# Reshaping a nanobody against a DUF2604 protein

The target is a DUF2604 domain-containing protein from the Terrabacteria group: MSNQKETITIVVNGRPVEVDANSNAPLKSLIGRALEESGNAGQPKENWELRDAKGDLLDLDRKISDFGFGVGITLFLNLKAGVGGNS

The starting nanobody, numbered sequentially along its chain, is: QVQLVESVGGLVQPGDSLRLSCAASGPTYGIRVDAWFRQVPGKEREFVSHITSDDWTFYADSVEGRFTISRDSAKRTVYLQMNTLAPEDTAAYYCAAYEFEERGRGYILVNISWGQGTLVTVSS

In silico complex, binder last:
Amino acid sequence: MSNQKETITIVVNGRPVEVDANSNAPLKSLIGRALEESGNAGQPKENWELRDAKGDLLDLDRKISDFGFGVGITLFLNLKAGVGGNS
Amino acid sequence: QVQLVESVGGLVQPGDSLRLSCAASGPTYGIRVDAWFRQVPGKEREFVSHITSDDWTFYADSVEGRFTISRDSAKRTVYLQMNTLAPEDTAAYYCAAYEFEERGRGYILVNISWGQGTLVTVSS
Repeated sequence: MSNQKETITIVVNGRPVEVDANSNAPLKSLIGRALEESGNAGQPKENWELRDAKGDLLDLDRKISDFGFGVGITLFLNLKAGVGGNS
Repeated sequence: QVQLVESVGGLVQPGDSLRLSCAASGPTYGIRVDAWFRQVPGKEREFVSHITSDDWTFYADSVEGRFTISRDSAKRTVYLQMNTLAPEDTAAYYCAAYEFEERGRGYILVNISWGQGTLVTVSS
């Protein structure tokens, strides 16, 4: 079985990483992969949020294909404000 | 491509404040994210802060509450206000600009520009 190879660039606290995305999975599926690829796996996934380059918060429960992203899309993954931990 | 020039840093005492600026020149793209990073010699470059094109700001935990990123679009300048400085804030500070083009219902990164870096030293 082949996964659809949809590579998304995730900028994790300023560090870009590329993540292979399953277009039929929810957007939140990218978070764990991005955190591991960027060396940020120490913080729980629920402490992070995804936004686009304008800063608009993305709905993590939506299917990736439903966003209508173009090839080579870039998203931003940052710790939620006021989490109080460390990065 | 875009050229970025940081202000001169400085030598300061613990508890002091310092404001860095980063002036951009050259061509522009529509959507832009501006950022600050820092690097202690022998260590990897560390994220400090970024500001999205609609002015949403984010900070590394180590600086949140003490540092503020802001932007003056008319001057094409990004600032980092650093308050309550401590010896662990000693580093070379770099500004960066991420530039995007709209692609479908999202944004694709087309360029990252970096400044040359400026040294901030907080003596103990």

All structures and binding effects here are computed by a model, not measured.

## CDR2 and CDR3 against the target's loops

Q: With T52W in CDR2 and R105N in CDR3, is the nanobody predicted to be a stronger or weaker binder?

A: Stronger, and this becomes the working design. T52 reaches target K54 and G55. The broad tryptophan ring also covers target R51, A53 and F76, and the backbone hydrogen bond shifts from target K54 to D52. N105 keeps arginine's backbone bond to target G68 and hydrogen-bonds to the F67 backbone. Either replacement could account for the gain.

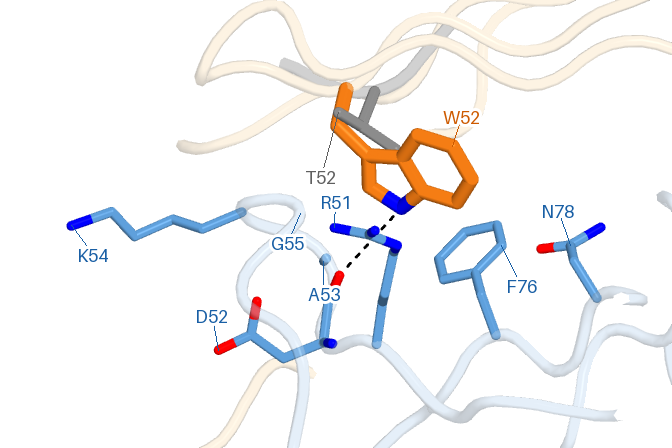
T52W beside target R51, D52, A53, K54, G55 and F76, with the old side chain gray, the new one orange and the target blue. Throughout, dashed lines are the polar contacts of just the one model drawn; some don't hold up in repeat predictions, and the text doesn't count them.

Q: In which direction does I108E, in CDR3, move predicted binding?

A: Upward, so E108 joins the working design. Both side chains lie against target G72, and the contacts offer little explanation. Neighboring L109 settles against target T74 with a backbone hydrogen bond, while a few contacts fade elsewhere. Perhaps this spot is exposed enough to suit a charged side chain.

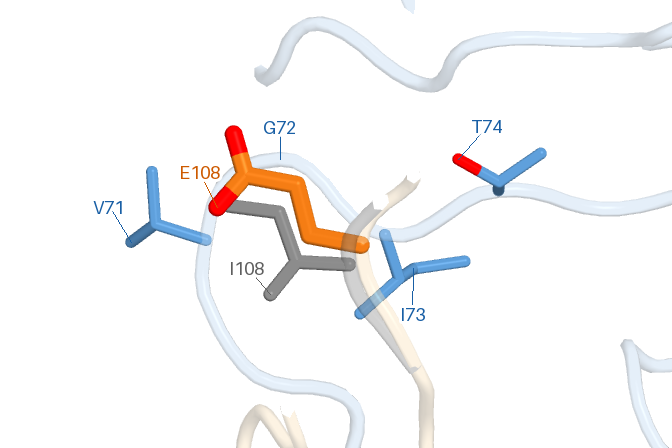
I108E beside target V71, G72, I73 and T74.

Q: Is predicted binding better after S53F in CDR2 and G104L in CDR3, or not?

A: No, it is worse, and neither is kept. S53 grazes target A53 and K54, but phenylalanine finds no lasting partner. L104 takes over the backbone bond to target G70 from the nanobody's R103, suggesting that losing the flexible glycine rearranges the loop.

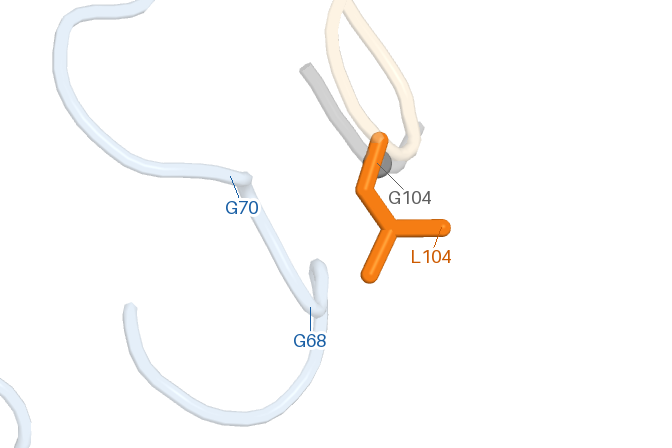
G104L near target G68 and G70.

Q: Would W52F in CDR2 and G106I in CDR3 be worth keeping for predicted binding?

A: No, it declines sharply. F52 covers much the same surface as tryptophan, and I106 leans on target F69 and I73, which glycine only brushes. However, the nanobody's R103 loses target G70 and I73. The added bulk may displace it, though W52F could also contribute.

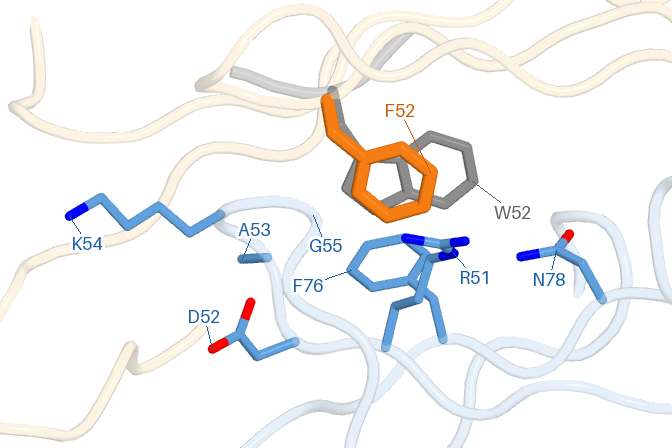
W52F beside target R51, A53, K54, G55 and F76.

Q: With D54N in CDR2 and Y107I in CDR3, is modelled binding tightened or loosened?

A: Greatly loosened, so both are dropped. N54 removes a negative charge near target D56 and adds hydrogen bonds to the K54 and G55 backbone, which looks helpful. But I107 gives up tyrosine's contact with target A53 and its backbone bond to T74, and the nanobody's R103 again lets go. The CDR3 losses probably dominate.

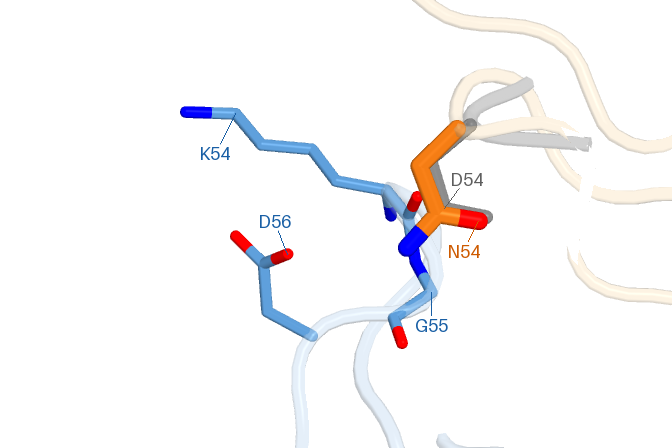
D54N beside target K54, G55 and D56.

## Around target G14 and F76

Q: Do Y98Q and F100T, both in CDR3, predict a stronger or weaker binder than the working design?

A: Much weaker, and the pair is discarded. Q98 preserves tyrosine's hydrogen bond to the target G14 backbone. F100 spans target A53, T74 and F76, whereas threonine reaches only A53. That lost nonpolar coverage is the likelier cause.

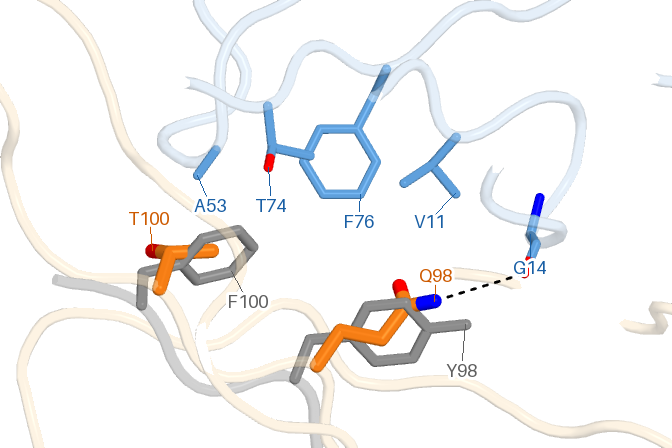
Y98Q and F100T near target V11, G14, A53, T74 and F76.

Q: Which way does predicted binding move with Y98S and R103H in CDR3?

A: Steeply downward, so neither stays. In the working design, Y98 bonds to the target G14 backbone, and R103 bonds to target G70 while lying along I73. Shorter side chains may fall short at either site, but this design has no reliable modelled position to inspect.

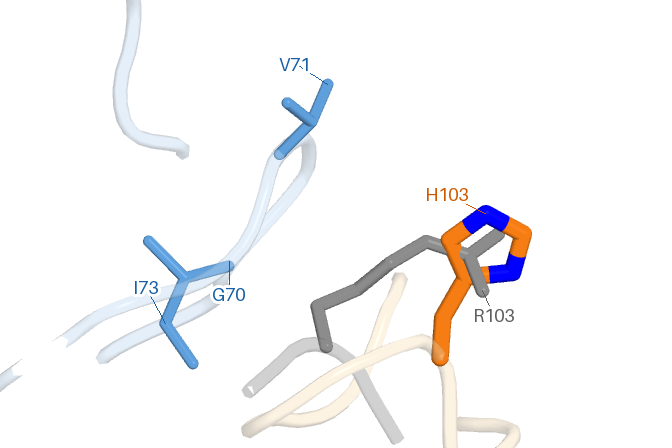
R103H near target G70, V71 and I73.

Q: Is binding expected to be better after H50K in CDR2, or not?

A: No, far worse, and histidine stays. H50 touches target G14 and hydrogen-bonds to its backbone. With lysine, the model cannot place the nanobody confidently. A long, charged side chain may be hard to accommodate beside the target's nonpolar F76.

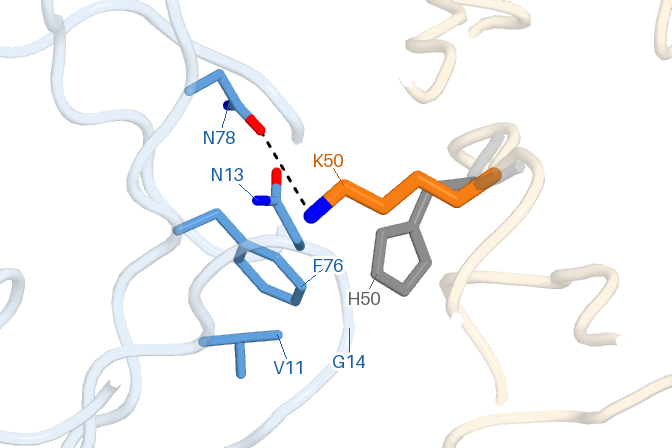
H50K near target N13, G14, F76 and N78.

Q: Would H50I and F58H in CDR2 be worth adopting for predicted binding?

A: Not especially. It barely changes, and the working design stands. I50 trades histidine's bond to target G14 for contact with F76, while H58 meets target N78 as phenylalanine does. Set beside H50K, this suggests that position 50 can spare its hydrogen bond if the side chain is compact and uncharged.

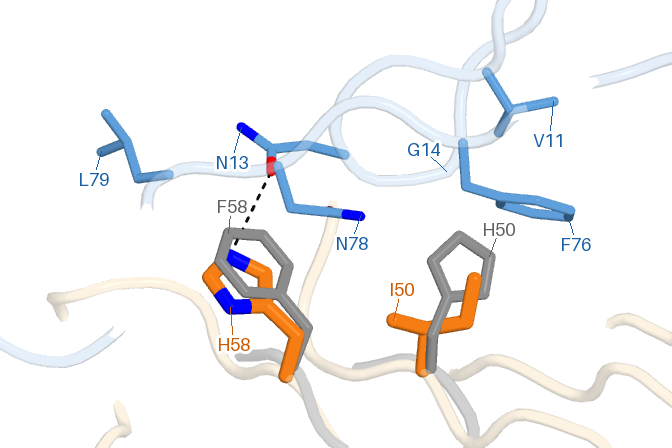
H50I and F58H near target G14, F76, N78 and L79.

Q: With V33A in CDR1 and Y98R in CDR3, is predicted binding tightened or loosened?

A: Loosened a great deal, and both are set aside. V33 normally rests against target F76, and Y98 bonds to target G14. No dependable complex emerges, so the cause is uncertain: alanine could leave a gap, or arginine could bring charge into a nonpolar patch.

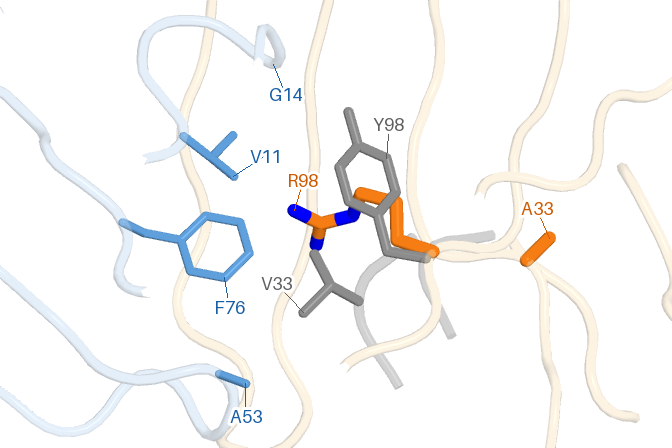
V33A and Y98R near target V11, G14, A53 and F76, with the variant superimposed on the earlier design's pose.

## Along target K54, G68 and T74

Q: Is the design with D54G in CDR2 and L109Y in CDR3 predicted to bind more strongly or more weakly?

A: Far more weakly, so it goes no further. D54 shares a backbone bond with target K54, and L109 sits against target T74, bonding through its backbone. Glycine may slacken CDR2, or tyrosine may crowd the target strand, but the modelled placement is too uncertain to tell.

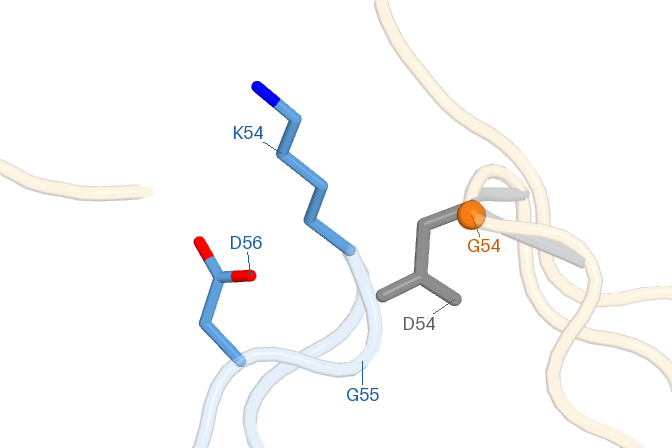
D54G near target K54, G55 and D56.

Q: In which direction do N105S and L109F, both in CDR3, shift predicted binding?

A: Sharply downward, and neither is retained. There is again no trustworthy complex. Serine may be too short for asparagine's bond to the target F67 backbone. A ring has also replaced L109 beside target T74 for a second time, hinting at limited room, though never as the sole replacement.

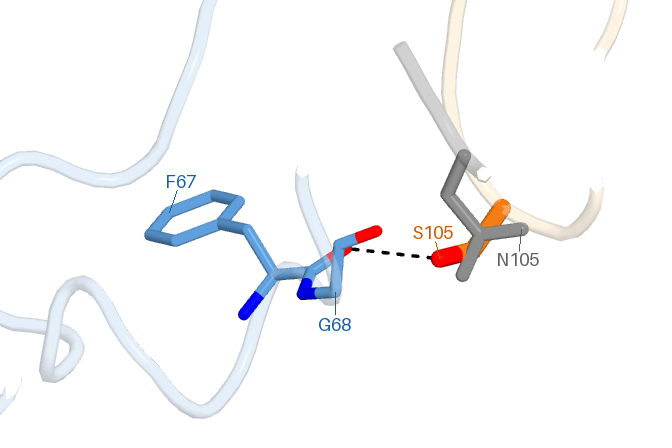
N105S near target F67 and G68.

Q: Is predicted binding better after Y107M in CDR3, or not?

A: No, it is much worse, and tyrosine stays. Y107 lies across target A53 and K54 while its backbone pairs with T74. Methionine alone is enough to leave the nanobody's placement unresolved. A flat, rigid ring may brace this pairing better than a flexible chain.

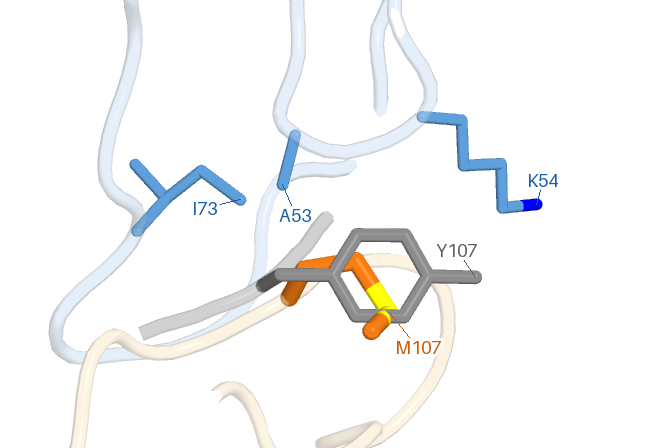
Y107M near target A53, K54 and I73.

Q: Would F58W in CDR2 and N105I in CDR3 be worth keeping, going by predicted binding?

A: No, it declines. W58 extends phenylalanine's reach from target N78 to L79. I105 holds the backbone bond to target G68, but its nonpolar side chain cannot bond to the F67 backbone as asparagine does. That loss may outweigh the larger ring's gain.

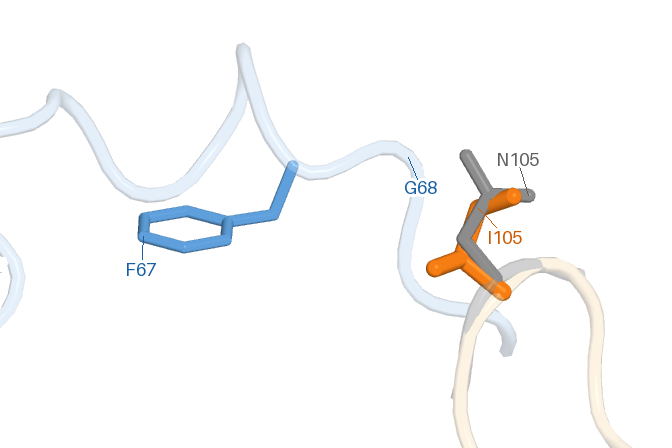
N105I beside target F67 and G68.

Q: With F58Y in CDR2 and Y107L in CDR3, is modelled binding tightened or loosened?

A: Loosened, so the working design stands. Y58 adds hydrogen bonds to target N13 and the L79 backbone, and L107 retains tyrosine's links to target A53, K54 and T74. The nanobody's I31 and R103 slip from target A53 and I73, respectively, but the contacts hardly explain the drop.

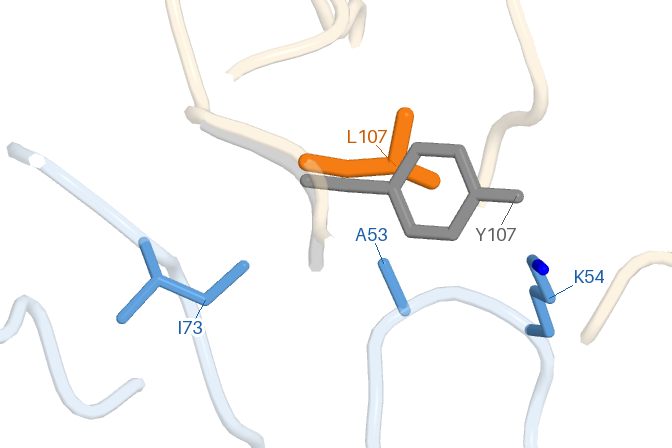
Y107L beside target A53, K54 and I73.

Q: Does Y107L alone make a stronger or weaker predicted binder than the working design?

A: Much weaker, and it is not kept. Without tyrosine against target A53 and K54, no convincing complex forms in the model. The milder decline in the previous design suggests that F58Y partly compensates. Isoleucine, methionine and leucine now all point to a preference for the ring at 107.

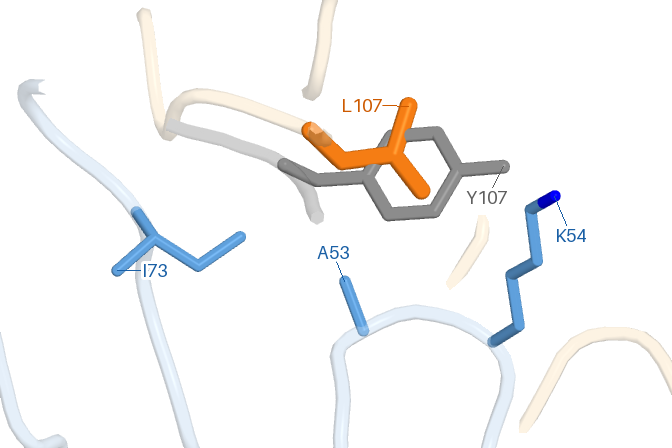
Y107L, as a single replacement, near target A53, K54 and I73.

Q: Which way do S53A in CDR2 and E108D in CDR3 move predicted binding?

A: Far downward, so both are dropped. The nanobody's A53 skims the target much as serine does. D108 stays on target G72 and adds a bond to the I73 backbone, but the nanobody's R103 loses target G70 and I73. The shorter acid may pull CDR3 out of shape.

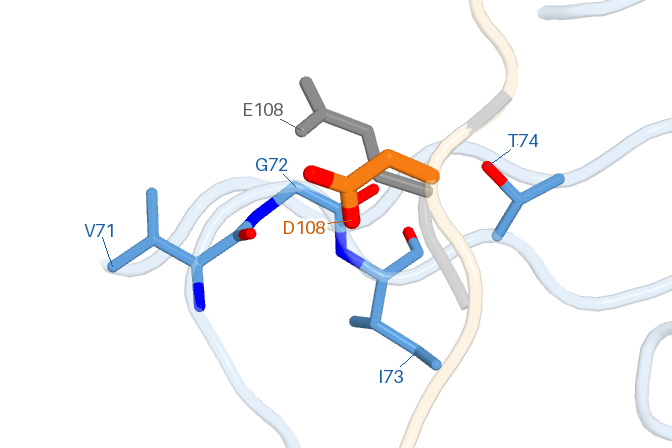
E108D beside target V71, G72, I73 and T74.

## The target's strands at V11, F76 and N78

Q: Is predicted binding better after W56Y in CDR2 and Y98W in CDR3, or not?

A: Better, yes, and both enter the working design. Y56 keeps tryptophan's contact with target R51 and adds a hydrogen bond to N78. W98 exchanges tyrosine's bond to target G14 for broad contact with V11, G14, P16 and F76. A large ring plausibly suits this nonpolar patch, though the two effects cannot be separated.

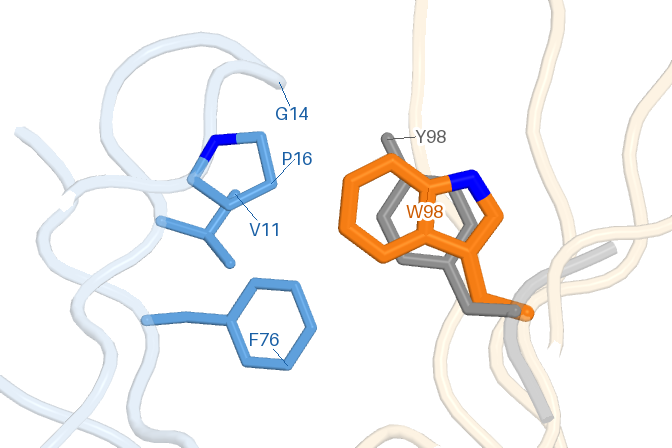
Y98W beside target V11, G14, P16 and F76.

Q: Would F100T, in CDR3, be worth adopting for predicted binding?

A: No, it falls steeply, and phenylalanine stays. Threonine keeps target A53 but loses T74 and F76, while the nanobody's H50 and W98 lose target F76 and P16, respectively. Tried alone here, F100T supports the earlier suspicion that this ring anchors the nonpolar center.

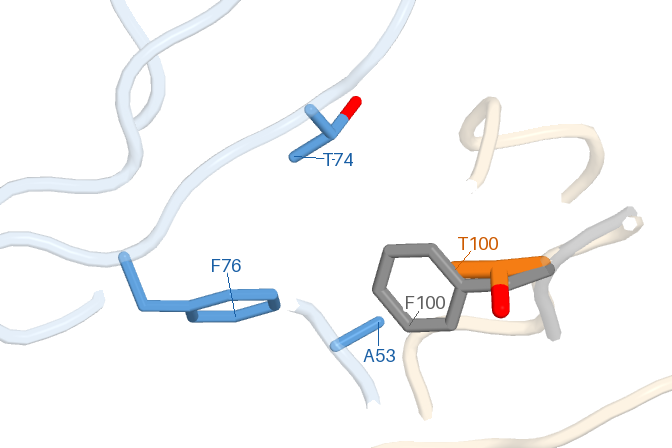
F100T beside target A53, T74 and F76.

## What this target wants from a binder

The best design carries T52W, W56Y, Y98W, R105N and I108E. Its modelled interface is confident, and its predicted binding is far better than at the start.

Its sequence is: QVQLVESVGGLVQPGDSLRLSCAASGPTYGIRVDAWFRQVPGKEREFVSHIWSDDYTFYADSVEGRFTISRDSAKRTVYLQMNTLAPEDTAAYYCAAWEFEERGNGYELVNISWGQGTLVTVSS

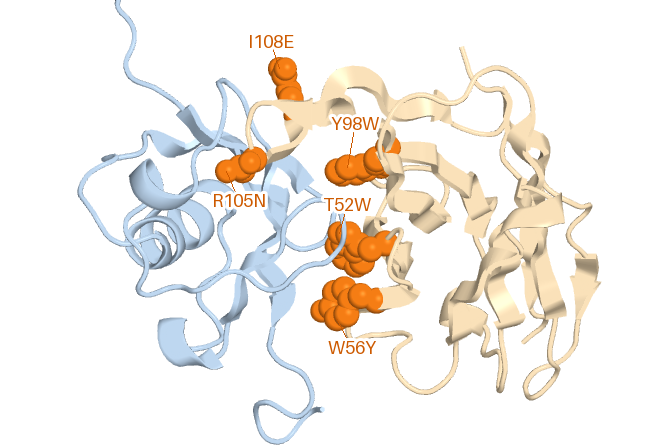
The whole final complex, with the target pale blue, the nanobody pale orange and side chains that differ from the start as orange spheres.

The predictions favor aromatic cover around target F76 and A53, supplied by the nanobody's W52, W98 and F100, with V33 and a compact, uncharged residue at 50 alongside. At the rim, Y56 offers a ring to target R51 and a hydrogen bond to N78. Single replacements give the clearest support to F100, Y107 and E108, while the other adopted residues arrive in pairs.

They also favor a CDR3 that follows the target backbone from F67 to T74. That means a long R103, a hydrogen-bonding N105, an aromatic Y107, glutamate at 108 and leucine at 109, with glycines at 104 and 106.

The predictions argue against lysine at 50, a small side chain at 100 and aliphatic ones at 107. Every design that breaks the bond between the nanobody's R103 and target G70 also fares worse, even when it gains contacts elsewhere.